Researcher: The surface this nanobody covers on its target, the bird protein S100-B, is a largely hydrophobic patch formed by helices and a connecting loop.

The target sequence is MSELEKAMIAVIDAFHQYSGKEGDKHKLKKSELKELINNELPHFLGEIKDQETVDKVMEALDSNGDAECDFQEFVAFIAMVTAACHEFFEHE

The starting nanobody is QVQLQESGGGLVQAGGSLRLSCAASGSISIFGVEGWYRQAPGKQREFVAISFGELIEYAGSVKGRFTISRDNAKNTVYLQMNSLEPEDTAVYYCNVRQSGRSYWGQGTQVTVSA

How does it sit there?

Modeller: Numbering each chain sequentially, the binder's CDR1 lies against the target's Val57 and the helix running from Phe77 to Phe88. CDR2 spans from the target's His43 and Phe44 to His91. All structures and outcomes here are computed, with each substitution's effect inferred from prediction rather than measured. Each step is compared with the parent, the best design so far.

Researcher: What does E57H, in CDR2, do?

Modeller: It ranks worse. Histidine rests on the target's Phe88 as glutamate did, but the binder's Val33 loses touch with that ring. Removing a negative charge near the target's His91 may also matter.

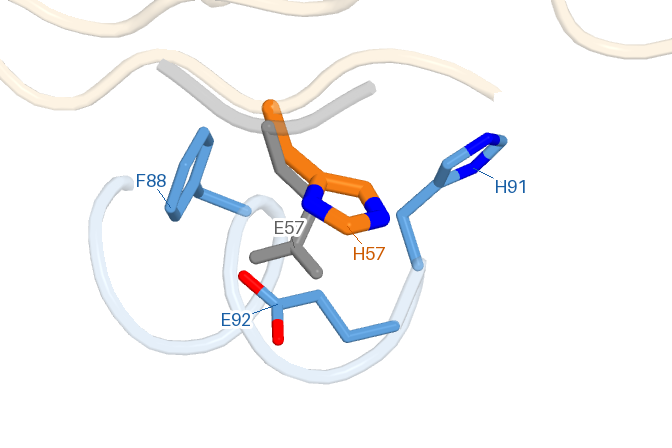
E57H beside target Phe88, His91 and Glu92, with the old side chain gray, the new one orange and target residues blue. Each close-up shows one of several predicted models, with close polar atoms joined by dashes; the description keeps to bonds found in a majority of the models.

Researcher: And E54A, in the same loop?

Modeller: Predicted affinity increases, and this becomes the parent. Alanine still touches the target's His43, while its backbone hydrogen bond shifts from His43 to Phe44. The binder's Phe52 loses contact with Phe44. A small, uncharged side chain may let the loop settle more comfortably against the target's backbone.

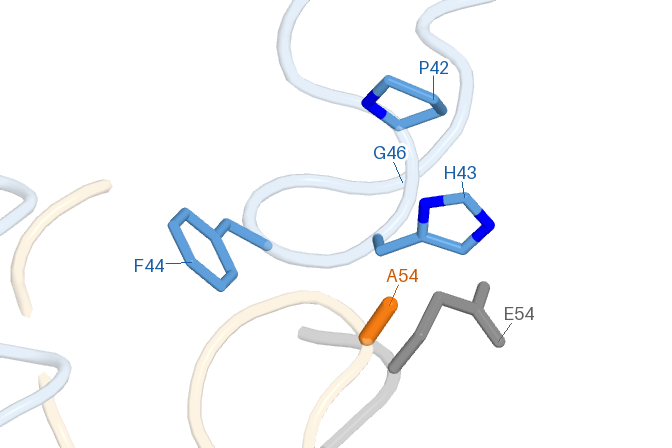
E54A with target Pro42, His43, Phe44 and Gly46.

Researcher: How does I30L fare in CDR1?

Modeller: It ranks worse, so Ile30 stays. Leucine keeps the contact with the target's Val57 and adds Leu45, but the backbone bond from binder Ala54 slips back to target His43. That shift in CDR2 may outweigh the added contact.

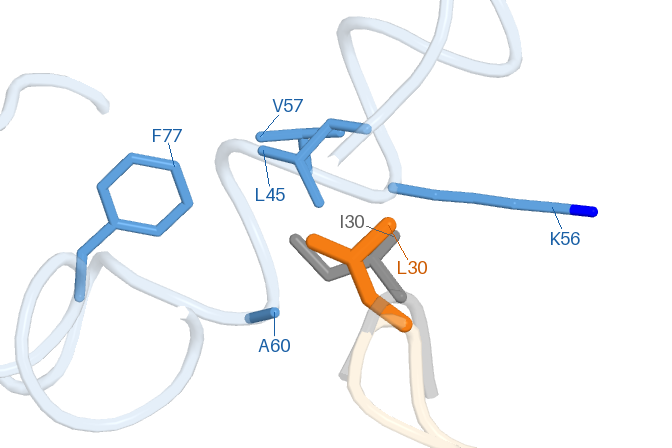
I30L with target Leu45, Lys56, Val57, Ala60 and Phe77.

Researcher: What about V33W, also in CDR1?

Modeller: Predicted affinity decreases sharply. Valine sits against the target's Ala84, whereas with tryptophan the binder has no reliable predicted placement. The large ring probably cannot fit so close to the helix.

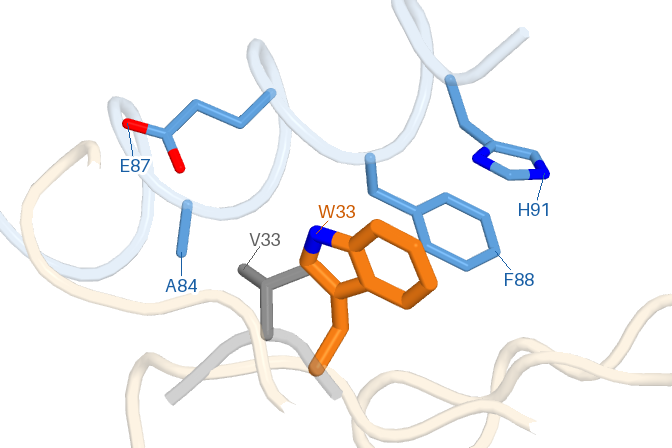
V33W with target Ala84, Glu87, Phe88 and His91.

Researcher: Back in CDR2, what happens with L55E?

Modeller: That ranks far worse. Leucine lies among the target's Phe44, Phe88 and Phe89. Glutamate makes a backbone hydrogen bond to His43 and keeps Phe44 and Phe88, but loses Phe89. Placing a charge among aromatic rings is likely costly.

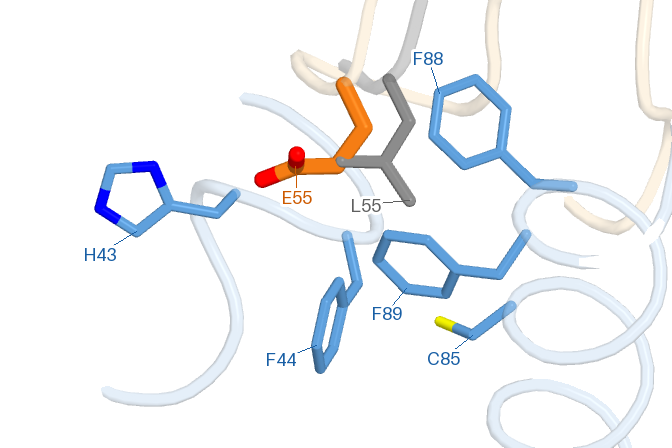
L55E with target His43, Phe44, Cys85, Phe88 and Phe89.

Researcher: And V33S?

Modeller: Predicted affinity again decreases by a large margin. Serine gives up valine's contact with the target's Ala84 and finds no lasting replacement, and the binder's Leu55 comes away from target Phe89. Taken with tryptophan, this suggests the spot needs a compact hydrophobic group.

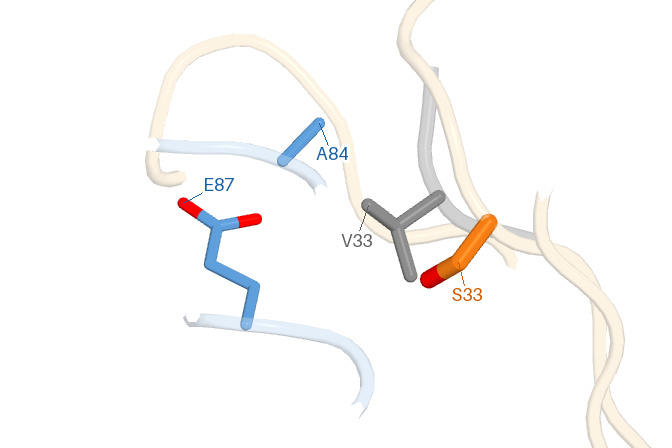
V33S with target Ala84 and Glu87.

Researcher: What does G53F do in CDR2?

Modeller: It ranks better and is carried forward alongside E54A. Glycine only grazes the target's Phe44 and Leu45, while phenylalanine packs against Leu45. The binder's Ile30, Ala54 and Leu55 gain contacts with target Lys56, Leu45 and Cys85 respectively, although binder Phe52 leaves Phe88. The ring plausibly covers hydrophobic surface that glycine left open.

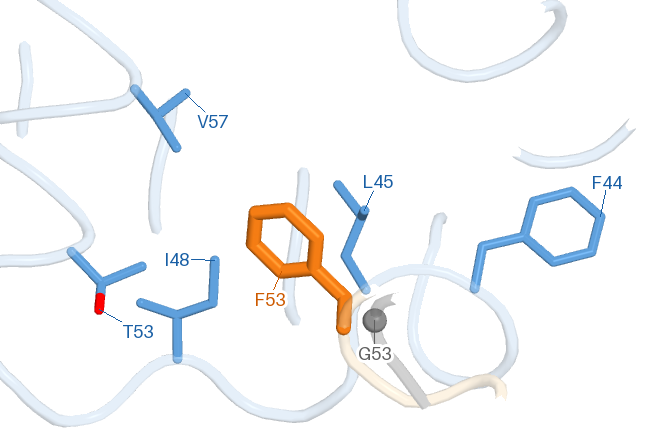
G53F with target Phe44, Leu45, Ile48, Thr53 and Val57.

Researcher: On that parent, how does L55I compare?

Modeller: It ranks far worse. Isoleucine retains the target's Phe44, Cys85 and Phe88 but, like glutamate, misses Phe89. Since it is about as hydrophobic as leucine, shape seems to count: branching next to the backbone may limit its reach.

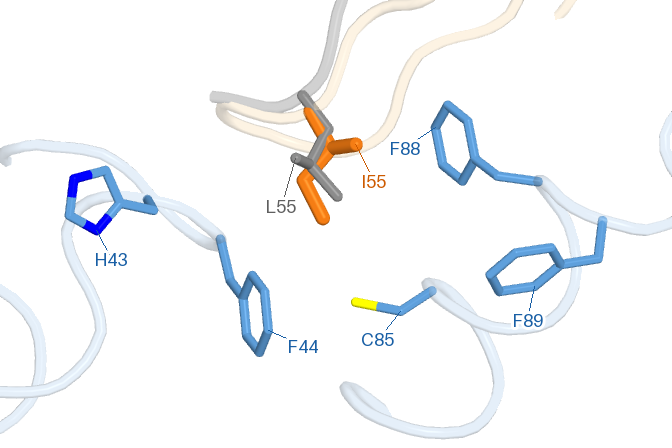
L55I with target His43, Phe44, Cys85, Phe88 and Phe89.

Researcher: What does I30L do now that the binder has Phe53?

Modeller: Predicted affinity is essentially unchanged, and the parent stays. Leucine keeps the target's Lys56 and Val57 and adds Ala60. Meanwhile, the binder's framework loses Asn72's hydrogen bond to target Thr53 and Ala73's contact with target Glu52, perhaps cancelling the gain. A substitution's effect can thus depend on its parent.

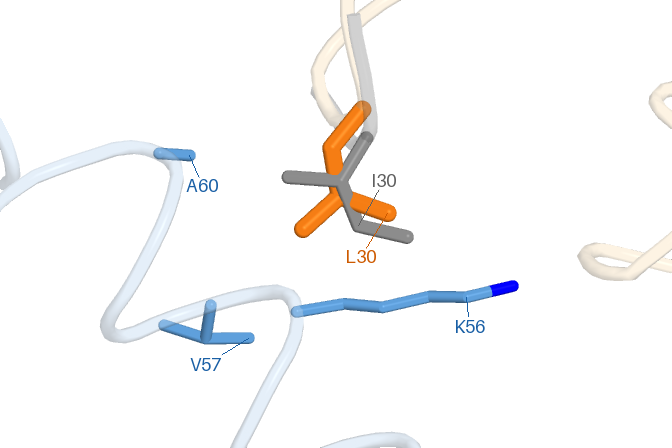
I30L with target Lys56, Val57 and Ala60.

Researcher: And F53I?

Modeller: Predicted affinity decreases steeply. Isoleucine touches the target's Leu45, as phenylalanine does, and also Ile48. However, binder Ala54 switches its backbone bond from target Phe44 to Leu45, and binder Phe31 loses Val81. A side chain branched at its base may distort this turn in a way that glycine and phenylalanine do not.

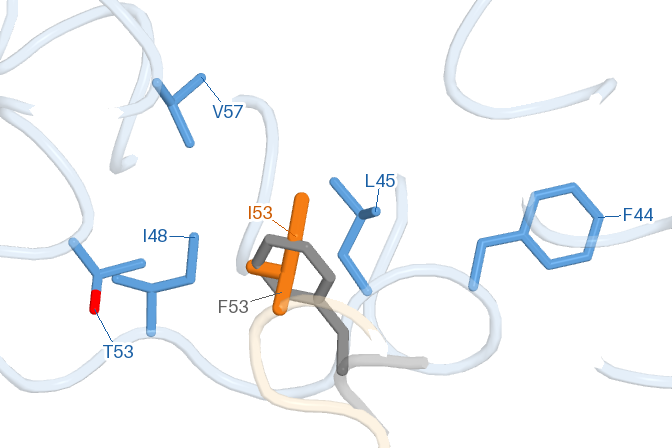
F53I with target Phe44, Leu45, Ile48, Thr53 and Val57.

Researcher: Next door in CDR2, what about F52Y?

Modeller: It ranks far worse. Both rings contact the target's Leu45, Val81, Ala84 and Cys85, so the contacts don't explain it. One possibility is that tyrosine's hydroxyl is buried in this nonpolar pocket without a good hydrogen-bond partner.

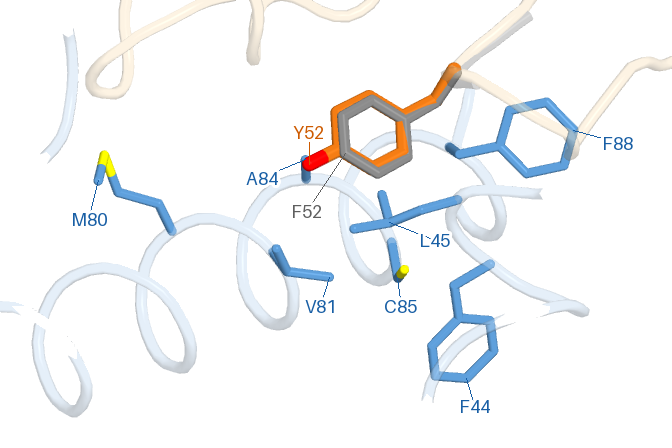
F52Y with target Phe44, Leu45, Met80, Val81, Ala84, Cys85 and Phe88.

Researcher: How does E57D turn out?

Modeller: It ranks level with the parent and isn't kept. By now the binder's Glu57 hydrogen-bonds to the target's His91. Aspartate preserves that bond and also touches Phe88. Either acid appears to serve, which fits the poorer showing of histidine.

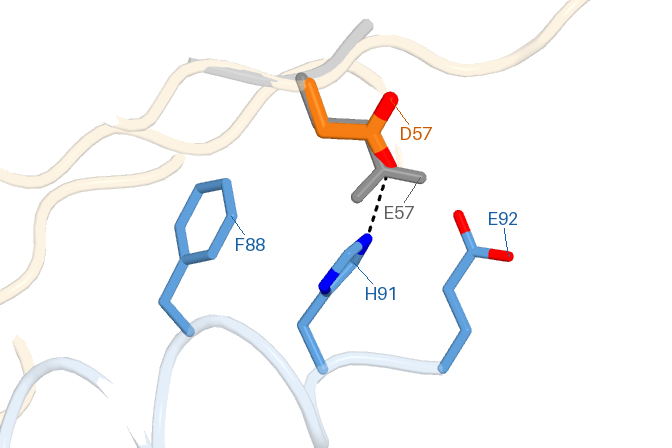
E57D with target Phe88, His91 and Glu92.

Researcher: And S51A, in CDR2?

Modeller: Predicted affinity holds about steady, so Ser51 remains. Serine and alanine both merely brush the target's Phe88, and the hydroxyl seems to add little.

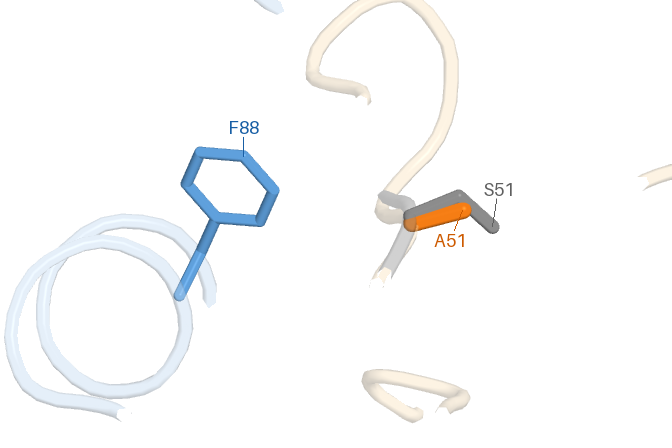
S51A with target Phe88.

Researcher: What comes of A54H?

Modeller: It ranks worse. Histidine keeps alanine's backbone bond to the target's Phe44 and its contact with Leu45, adding His43 and Gly46, but binder Leu55 loses target Cys85. Like the original glutamate, a larger polar side chain may keep the loop from seating well.

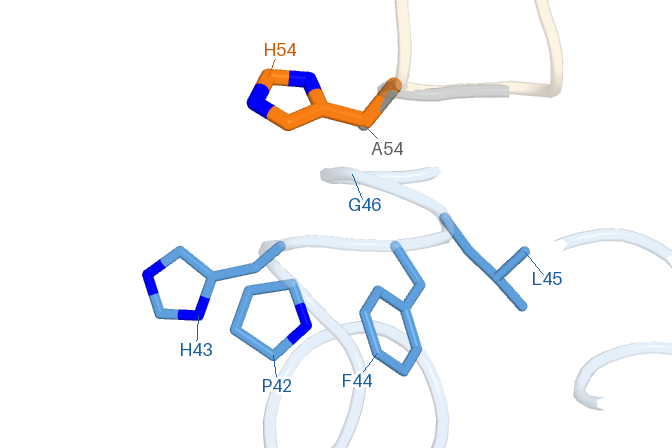
A54H with target Pro42, His43, Phe44, Leu45 and Gly46.

Researcher: And L55R?

Modeller: There is a large decrease in predicted affinity. Arginine hydrogen-bonds to the backbone of the target's His43 and touches Phe44, Leu45 and Phe88, but gives up Cys85 and Phe89. The binder's Phe31 and Phe52 also lose target Val81. A long, charged side chain seems to unsettle the whole hydrophobic cluster.

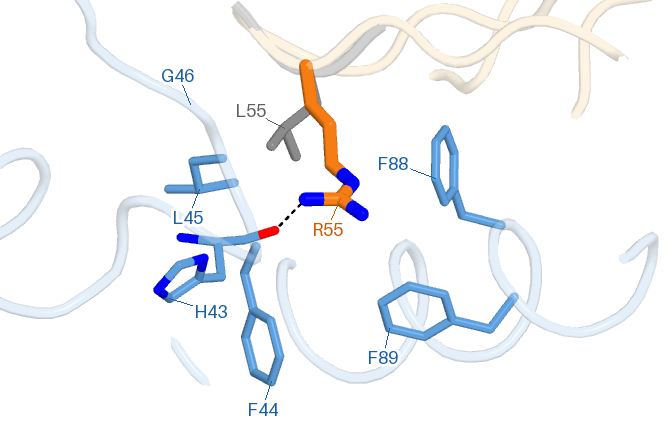
L55R with target His43, Phe44, Leu45, Gly46, Phe88 and Phe89, the old binder overlaid on the new pose.

Researcher: What about its neighbour in CDR2, I56V?

Modeller: The ranking hardly moves, and Ile56 stays. Both side chains only skim the target's Phe88, so removing one carbon probably costs the interface little.

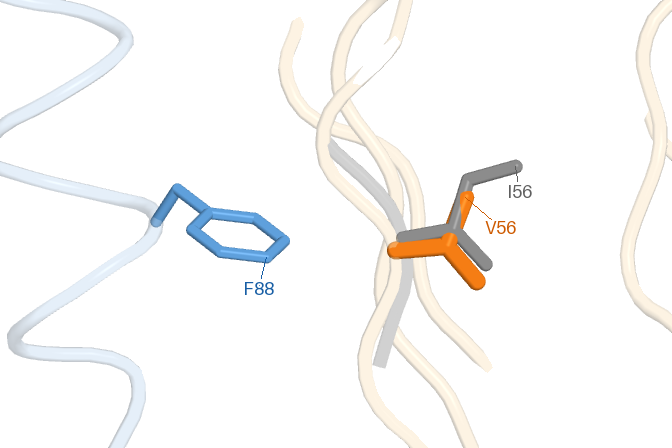
I56V with target Phe88.

Researcher: How does S51G do?

Modeller: Predicted affinity is about the same, leaving the parent in place. Glycine has the same marginal contact with the target's Phe88 as serine. As with alanine, little seems to depend on this side chain.

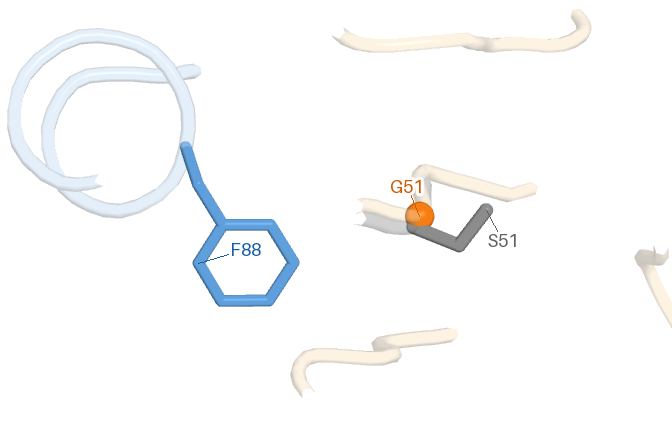
S51G with target Phe88.

Researcher: And I30Q?

Modeller: It ranks worse. Glutamine still lies against the target's Lys56 and Val57, while binder Asn72 loses its hydrogen bond to target Thr53. Leucine lost that bond too without a penalty on this parent, so glutamine's polarity beside Val57 is the likelier cause.

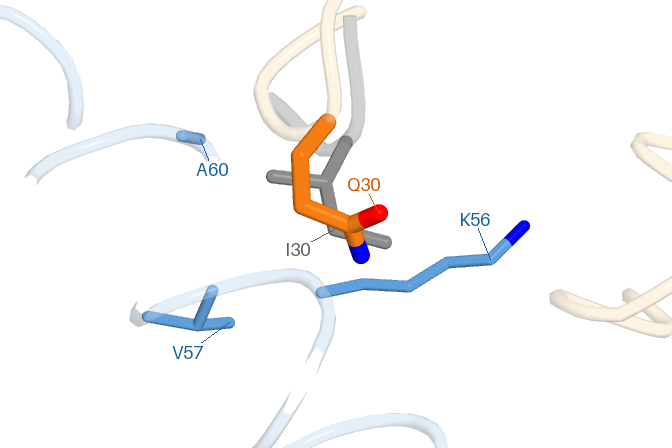
I30Q with target Lys56, Val57 and Ala60.

Researcher: Which design comes out best overall?

Modeller: The one carrying E54A and G53F. It ranks far better than the start, with a moderately confident predicted interface, though whether it really binds is unknown.

Its sequence is QVQLQESGGGLVQAGGSLRLSCAASGSISIFGVEGWYRQAPGKQREFVAISFFALIEYAGSVKGRFTISRDNAKNTVYLQMNSLEPEDTAVYYCNVRQSGRSYWGQGTQVTVSA

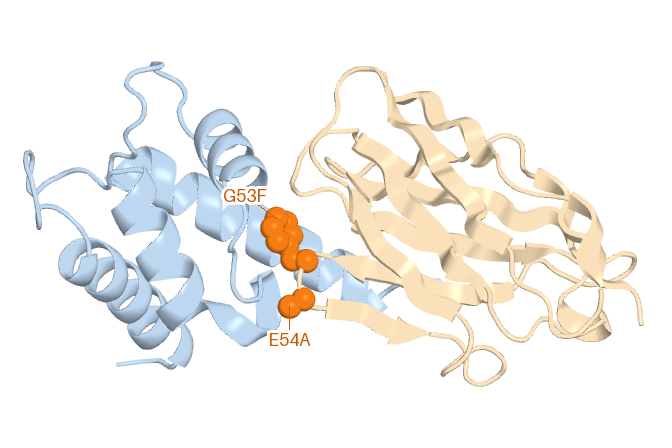
The final complex, with the target pale blue, the binder pale orange and the side chains that differ from the start as orange spheres.

Researcher: So what does this target want from a binder?

Modeller: The predictions favor closely fitted hydrophobic side chains at the centre. On the binder, that means Phe52 against the target's Leu45, Val81, Ala84 and Cys85, Phe53 on Leu45, and Leu55 reaching Phe89, a contact every replacement loses. They favor a compact valine at binder position 33, facing target Ala84, and a small alanine at 54, whose backbone bonds to target Phe44. The binder's Phe31 and Ile50 add packing along the helix from Phe77 to Phe88, but no step tests them.

At the edges, the predictions prefer a hydrophobic residue at binder position 30, by the target's Val57, and an acid at 57, by His91. Binder positions 51 and 56 tolerate the small changes tried. What they disfavor is charge at 55, isoleucine at 53 or 55, a hydroxyl on the ring at 52, a bulky or polar residue at 33 and a larger polar one at 54. Extra contacts are not enough when the central packing suffers.